Q: What is the target?

A: It is an acetyltransferase family protein from Actinomycetes, possibly just one domain of it.

Q: The target sequence is: MRRAHDDAEVRSWFSHVVVPRYETWVATFGGSVVGLLALDGEELDQLYLDPAWRGRGLGDRFIALAKRRRPDGLTLWTFQVNEPARRFYERHGFAAVERTDGSRNEEREPDIRYLWRP

The starting design, a minibinder of 92 residues, is: MEILRYRILPDGSIVAENEDGEIVAYIPLTEEFYKEIKEMTEKLLEELEEAGDEAAIFEAFRKAVEKHDGSITHLARLTLIVAKYLFRNNRN

This is the structural model for those sequences.
Amino acid sequence: MRRAHDDAEVRSWFSHVVVPRYETWVATFGGSVVGLLALDGEELDQLYLDPAWRGRGLGDRFIALAKRRRPDGLTLWTFQVNEPARRFYERHGFAAVERTDGSRNEEREPDIRYLWRP
Amino acid sequence: MEILRYRILPDGSIVAENEDGEIVAYIPLTEEFYKEIKEMTEKLLEELEEAGDEAAIFEAFRKAVEKHDGSITHLARLTLIVAKYLFRNNRN
Repeated sequence: MRRAHDDAEVRSWFSHVVVPRYETWVATFGGSVVGLLALDGEELDQLYLDPAWRGRGLGDRFIALAKRRRPDGLTLWTFQVNEPARRFYERHGFAAVERTDGSRNEEREPDIRYLWRP
Repeated sequence: MEILRYRILPDGSIVAENEDGEIVAYIPLTEEFYKEIKEMTEKLLEELEEAGDEAAIFEAFRKAVEKHDGSITHLARLTLIVAKYLFRNNRN
């Protein structure tokens, strides 16, 4: 019987793999994942929508949720060339506070720092 | 449509919470899933390592959930694996 060893293996995996640093929300419809929101403190670290689900209000719902979960403020990065994302965040009250040349990100794309405050 | 988050309890069990903070599911760590967890984790991590961007990471996650018919137990576990991978690759 290796039940205790299997439990310890799973807990060891979680202690090294899943750090309770991120607050992750997943949207599903009909058994399929259609979106994901990840918060790291006040950083909106990930906001991803399945392309087929864009333009249907899911993004608005995720931003409202993020603001509820972080009522003191949110920060995020997005690429400068991503005009739809920039319009989306600005519509939701985020303001651009910094632009970069992208040298520090993996994509090597110029990005922009947004800040929302209540 | 549902929006849920998943938290790991100290014993390895998972709770699912809705947007109002209500616990809507408790997913115990069972022996059946011990047998699958190594293979499921390794397969998903390989696909995530091969992903070149966030869209590919999400697609790998979506496919993994669909392979298991969207069950809440598999969704919960796969979400936590993806969250680990996103943390590992955290950037902006």

Where does it sit on the target?

A: All structures and outcomes here are computed predictions, so real binding may differ. The binder's first strand pairs with the target strand carrying V26 and T28. Its first helix lies against target V10 and W13, its second covers target V33, L36 and Y48, and its third reaches target V17, R21 and Y22. Each trial is compared with the best design so far, called the parent sequence.

Q: The first trial is L80V, in the binder's third helix. What happens?

A: It is predicted to be harmless. L80 only grazes target V18, so little is lost when the shorter valine makes no lasting contact. Edits that make no difference are not carried forward.

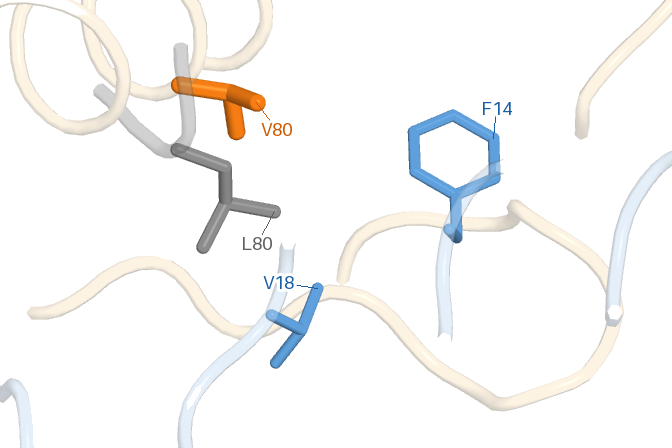
L80V near target F14 and V18, with the old side chain gray, the new one orange and target residues blue. The close-ups each come from a single predicted structure, whose polar contacts are dashed; the text counts only contacts that most of the models share.

Q: What about I8V, in the first strand?

A: This edit is also predicted to be harmless. Valine keeps the contact with target F14 and adds V19, while binder K38 meets target W13 and binder K84 hydrogen bonds to the backbone of target H16. These additions bring no clear gain.

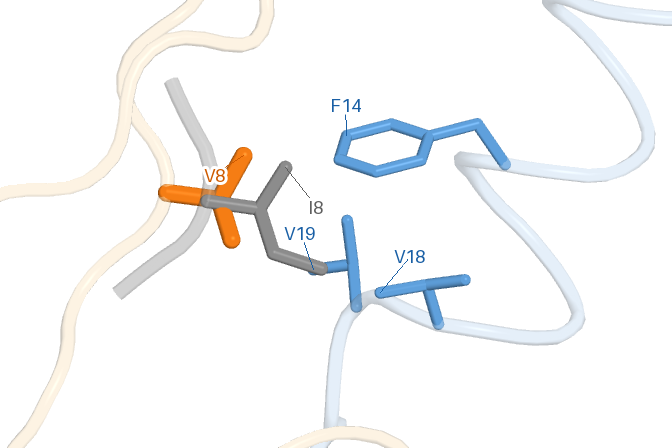
I8V beside target F14, V18 and V19.

Q: And N89H, at the end of the third helix?

A: The predicted effect is neutral. Asparagine skims target E106, and histidine skims E106 and E107, so both stay at the fringe of the interface.

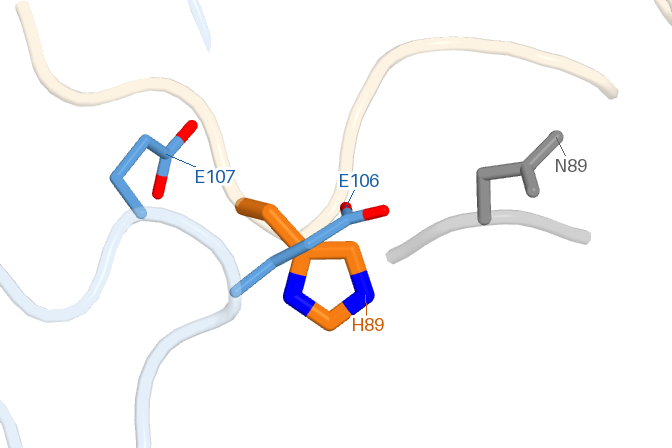
N89H near target E106 and E107, with the old binder overlaid on the new pose.

Q: How does N18Y, in a binder loop, fare?

A: It is predicted to be very harmful and is dropped. N18 lies just within reach of target W25, and with tyrosine the binder can no longer be placed reliably. The ring may crowd the loop, but so faint a contact does not explain the result.

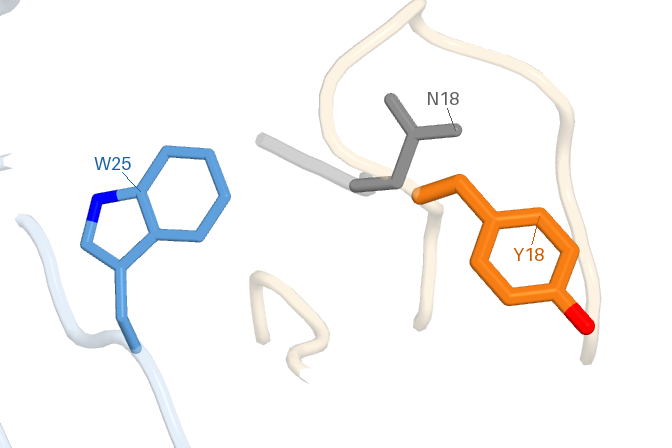
N18Y next to target W25.

Q: What does E31D do in the first helix?

A: It is expected to be harmless. E31 has no regular partner on the target. Aspartate sits near the like charge of target D7, apparently at little cost.

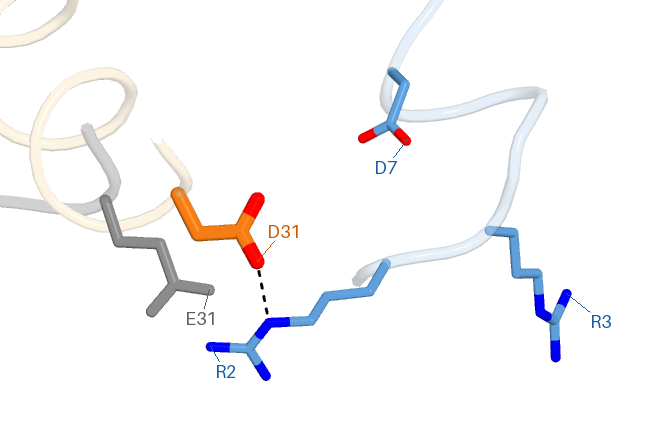
E31D with target R2, R3 and D7.

Q: And L29S, in the loop before that helix?

A: No real change is predicted. A hydrophobic contact with target V10 gives way to a hydrogen bond with target R11, which binder Y34 now also touches. The new interactions may offset the lost one.

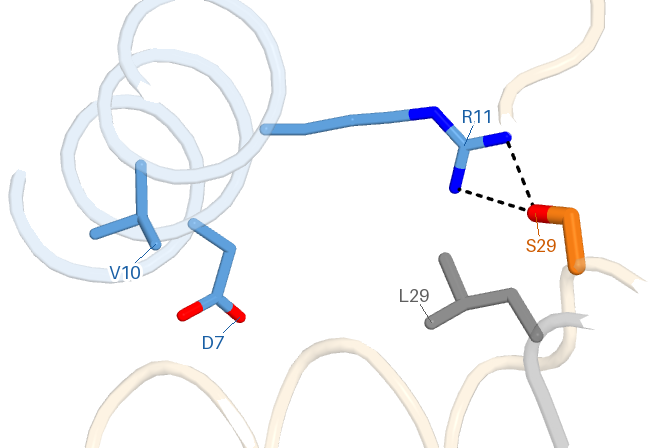
L29S among target D7, V10 and R11.

Q: What comes of M1W, at the binder's N-terminus?

A: It is predicted to be harmless. Methionine rests on target L58 and R61, whereas tryptophan spreads over F29, W53, R56, G57 and L58. Elsewhere, binder E66 loses its hydrogen bond to target S32. Covering more surface here yields no net benefit.

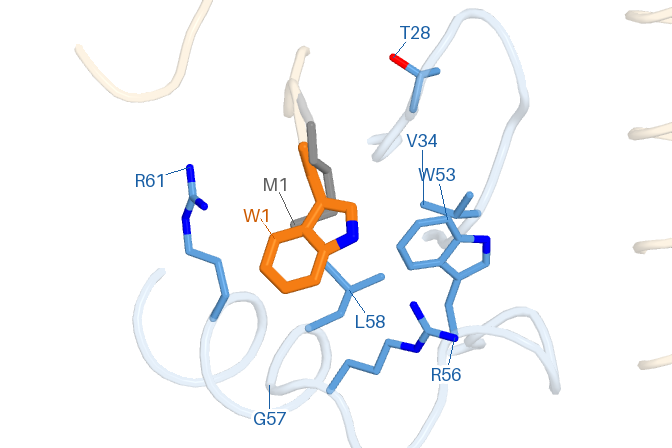
M1W near target W53, R56, G57, L58 and R61.

Q: How does the combination R5P/I81N/N92Q do?

A: The set is predicted to be very harmful, leaving the binder's placement uncertain, and is rejected. In the parent sequence, R5 lies against target W25 and forms a salt bridge with target E23, I81 has no lasting target contact, and N92 touches target W77. Proline lacks a backbone NH and could distort the pairing strand, while asparagine at 81 could unsettle the third helix. The trial cannot separate these effects.

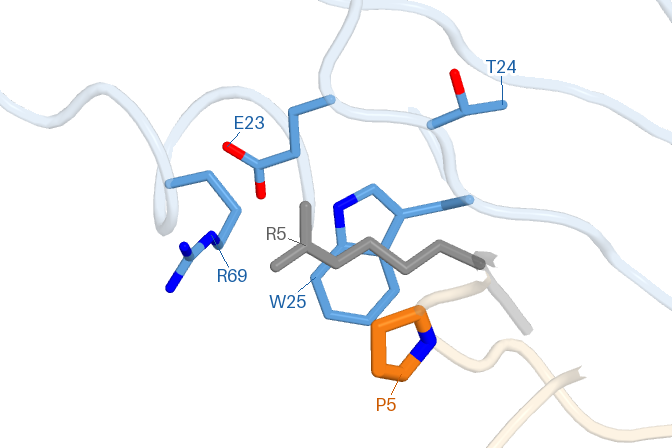
R5P with target E23, T24, W25 and R69.

Q: What about I3L/F58L/F87Y?

A: These edits are predicted to be harmful and are not kept. In the first strand, L3 retains target A27, R61 and F62 but loses W25. In the second helix, F58 spans target V33, V34, G35, L36, Y48 and D50, while leucine reaches only Y48. In the third, Y87 keeps target R21 and Y22, adding a hydrogen bond to R21 and a contact with D40. The binder shifts, and its R5 loses the salt bridge to target E23. Removing the broad ring at 58 is a plausible cause, though it is not isolated.

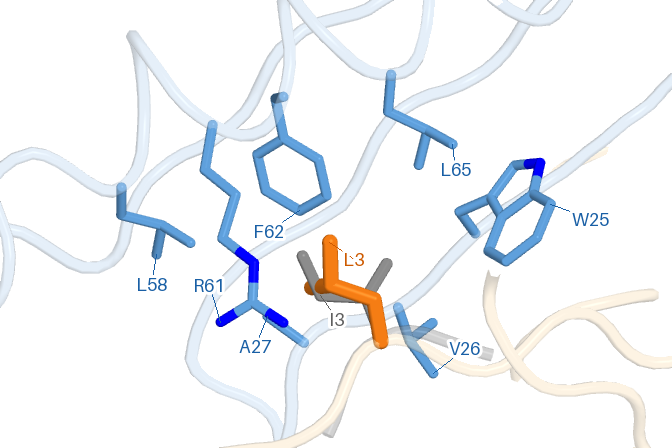
I3L among target W25, A27, R61 and F62.

Q: And Y6I/E19Q/R91Y?

A: Together they are predicted to be harmless. In the first strand, I6 still touches target V26 and gains a backbone hydrogen bond with T24. Loop residue 19 trades its salt bridge with target R61 and contact with L65 for a hydrogen bond to R68. In the tail, Y91 gives up the salt bridge to target E106 and merely brushes Q46. Closer strand pairing may balance the lost charge pairs.

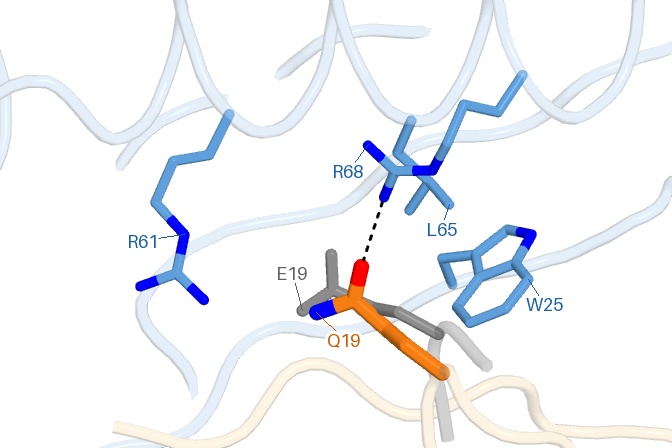
E19Q near target R61, L65 and R68.

Q: What is the outcome of I3V/E31D/L80F?

A: The prediction is again neutral. The smaller V3 holds target W25 and A27 but loses R61 and F62. Binder D31 forms a salt bridge with target R3, though close to the negative D7, and binder F80 extends to target F14, V18 and P20. Gains on the helices may compensate for thinner packing on the strand.

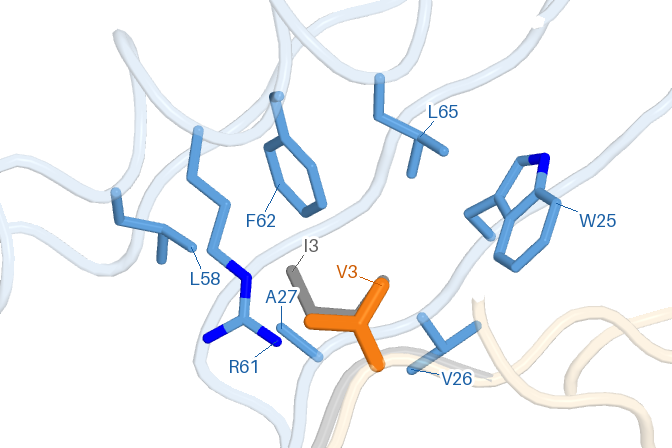
I3V beside target W25, A27, R61 and F62.

Q: How about I3L/L4G/F58I?

A: This set is predicted to be harmful, so the parent sequence stays. L3 again loses target W25, and I58 makes no stable contact where phenylalanine covers the patch around target V33 and Y48. G4 keeps the backbone hydrogen bond to target V26, although glycine tends to loosen strands. The binder moves, losing its salt bridges to target E23 and R61. Both trials that combine I3L with removal of F58 suffer, so either change could be responsible.

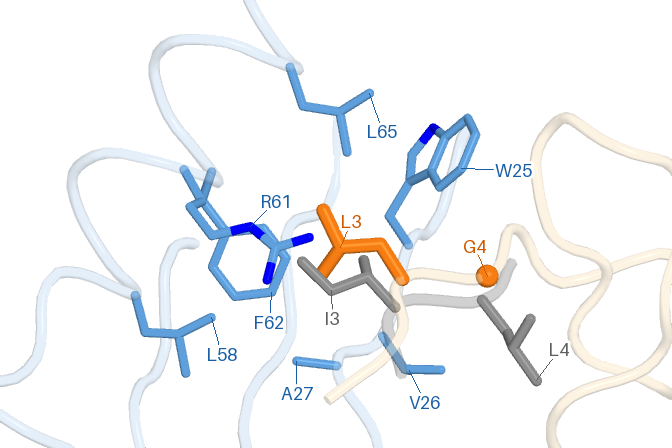
I3L and L4G with target W25, V26, A27, R61 and F62.

Q: What does G12M do in the second strand?

A: It is predicted to be harmless. Glycine hardly reaches target F14, while methionine lies against both R11 and F14. Binder Y34 also engages target R11, but binder F58 loses target V34, and there is no overall gain.

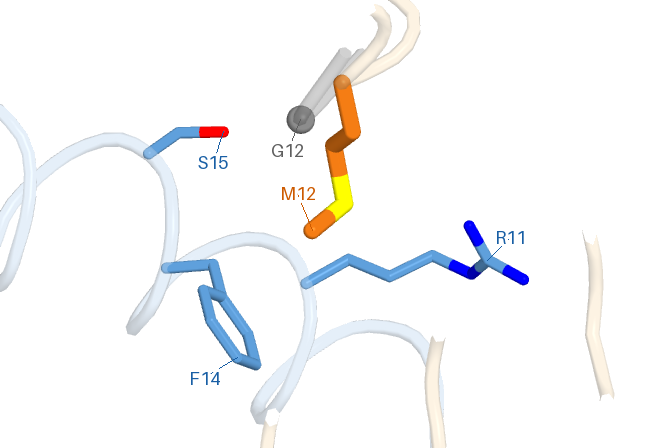
G12M near target R11, F14 and S15.

Q: And I37F, in the first helix?

A: This edit is predicted to be helpful and enters the parent sequence. Isoleucine has no persistent target contact, but phenylalanine reaches target F14 and V18, and binder I14 now meets target F14 too. The larger ring probably fills a gap against this hydrophobic helix face. Location seems to matter, since reaching target F14 from binder position 12 or 80 brings no such gain in the earlier trials.

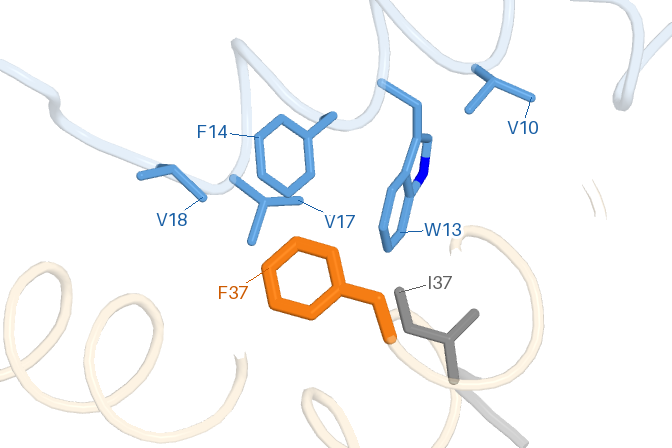
I37F facing target V10, W13, F14, V17 and V18.

Q: On that new parent sequence, what does Y6F/D69K/N90K do?

A: The combination is predicted to be helpful, and all three edits are carried forward. Y6 by now only brushes target T24, and phenylalanine similarly skims T24 and V26. In a loop, K69 touches target G31, where aspartate has no steady partner. In the tail, N90 just reaches target D45, whereas lysine lies against D40 and D45 and forms a salt bridge with D40. Binder D11 and E54 lose their hydrogen bonds to target R11 and Q46. A positive charge beside two aspartates is an appealing explanation, but no edit can be credited alone.

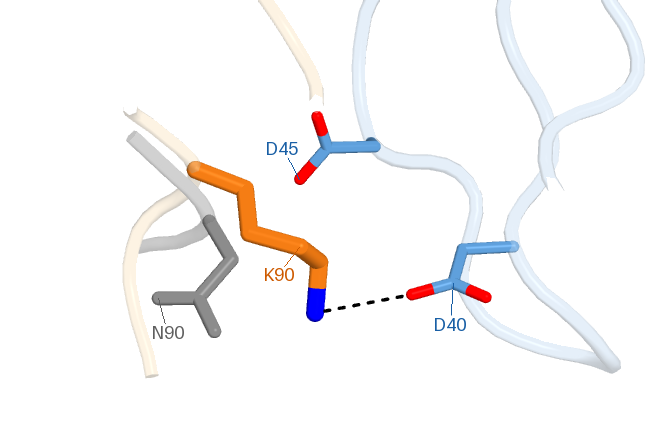
N90K beside target D40 and D45.

Q: What about E19W?

A: It is predicted to be harmful and is set aside. In the current parent sequence, E19 forms salt bridges with target R61 and R68 and touches L65. Tryptophan contacts R61 and L65 and makes a backbone hydrogen bond to R68, but pairs with neither charge. Binder I3 also loses target R61. Since uncharged glutamine is tolerated in an earlier combination, bulk may matter as well as charge.

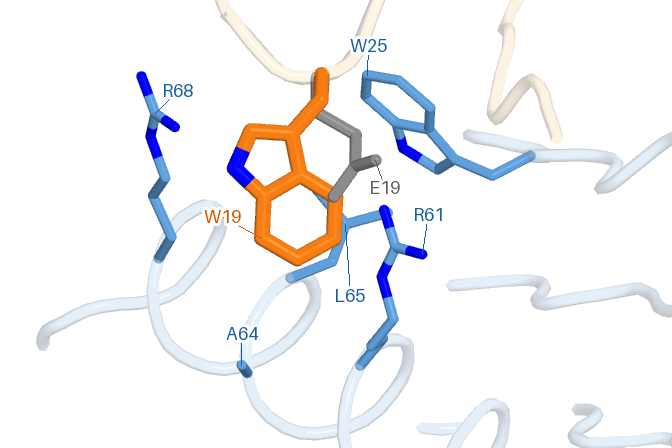
E19W among target W25, R61, L65 and R68.

Q: How does F6L/K69L/K90Y turn out?

A: A very harmful effect is predicted, and the edits are discarded. L6 rests on target V26 and gains a backbone hydrogen bond with T24, but L69 loses target G31 and Y90 loses target D40 and D45. The binder shifts, pulling its F61 and V65 off target V33. With isoleucine tolerated at 6 earlier, the missing lysines are the likelier cause, although neither is tested alone.

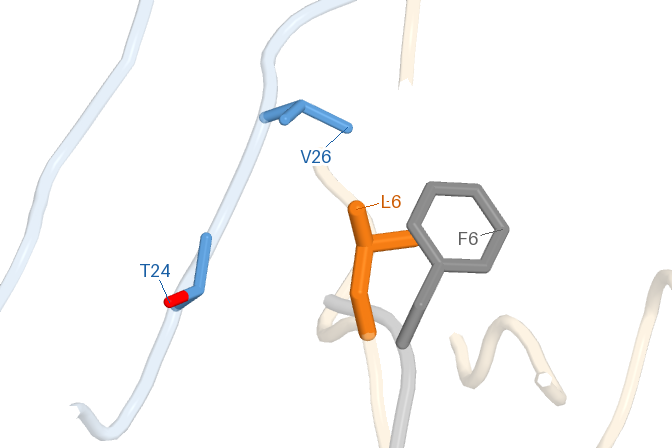
F6L next to target T24 and V26.

Q: And Y34W/E66S/L80I, with an edit in each helix?

A: They are predicted to be harmless. Position 34 moves from target V10 and W13 to R11 and F14, S66 drops the hydrogen bond to target S32, and position 80 goes from grazing target V17 to contacting F14 and V19. Binder F37 loses target W13. The contacts seem to be redistributed without improvement, and the parent sequence is unchanged.

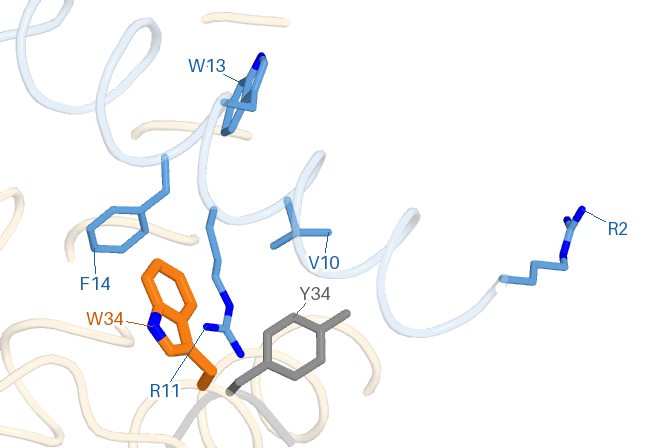
Y34W near target V10, R11, W13 and F14.

Q: What happens with F61K/F87M/R91S?

A: This set is predicted to be very harmful and is not adopted. Binder F61 covers target V26, V33 and L36, and binder F87 meets target V19, R21 and Y22. Binder R91 lies on target W77 and forms a salt bridge with D111. None of the replacements holds a stable contact, and the binder is displaced. Lysine is a poor match for the hydrophobic patch under position 61, but all three losses may contribute.

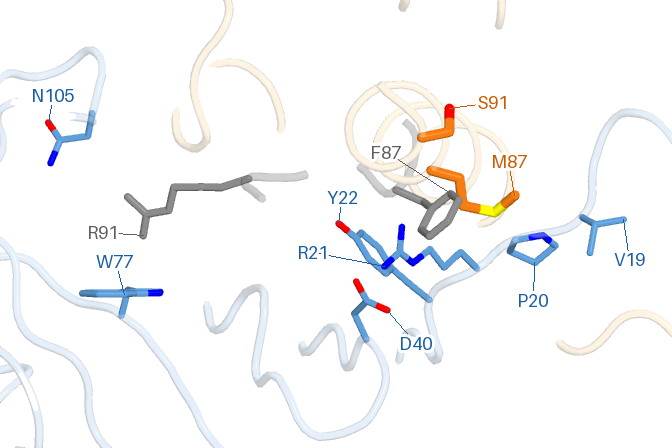
F87M and R91S with target V19, R21, Y22, D40 and W77.

Q: Which design is best overall?

A: The one carrying Y6F/I37F/D69K/N90K, edits that together are predicted to be very helpful relative to the start. Its interface is modelled with confidence, and its sequence is: MEILRFRILPDGSIVAENEDGEIVAYIPLTEEFYKEFKEMTEKLLEELEEAGDEAAIFEAFRKAVEKHKGSITHLARLTLIVAKYLFRNKRN

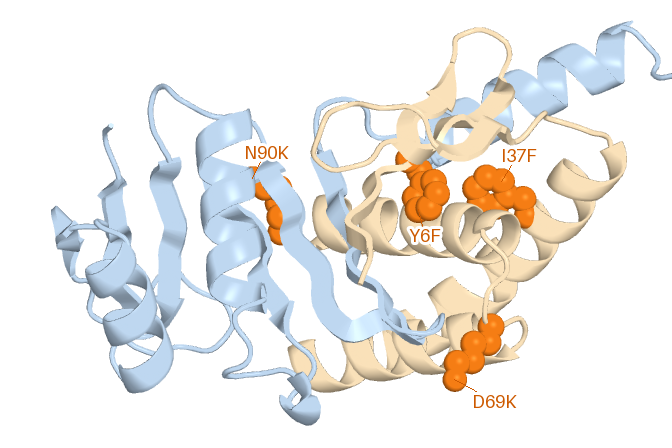
The whole final complex, with the target pale blue, the binder pale orange and side chains that differ from the start as orange spheres.

Q: So what does this target want from a binder?

A: The predictions favor a paired strand flanked by hydrophobic contacts. Binder E2 and L4 make backbone hydrogen bonds to target T28 and V26, while binder I3 fits against target W25 and F62. Aromatic rings suit binder position 37, against target W13, F14 and V17, positions 58 and 61, over the patch around target V33, and position 87, beside target Y22. Of these rings, only F37 is supported by a single edit.

Around the edges, the predictions favor complementary charges: binder R5 with target E23, binder E19 with target R61 and R68, binder K90 with target D40, and binder R91 with target D111. Binder F6 and K69 belong to the same helpful set as K90, while positions 1, 8, 12, 29, 31, 80 and 89 accept the substitutions tried without benefit.

The predictions argue against tyrosine at binder position 18 and tryptophan at 19. Less certainly, because the edits come in groups, they also disfavor proline or glycine in the pairing strand, smaller aliphatic side chains at 58, a charge at 61, and removing the lysines at 69 and 90.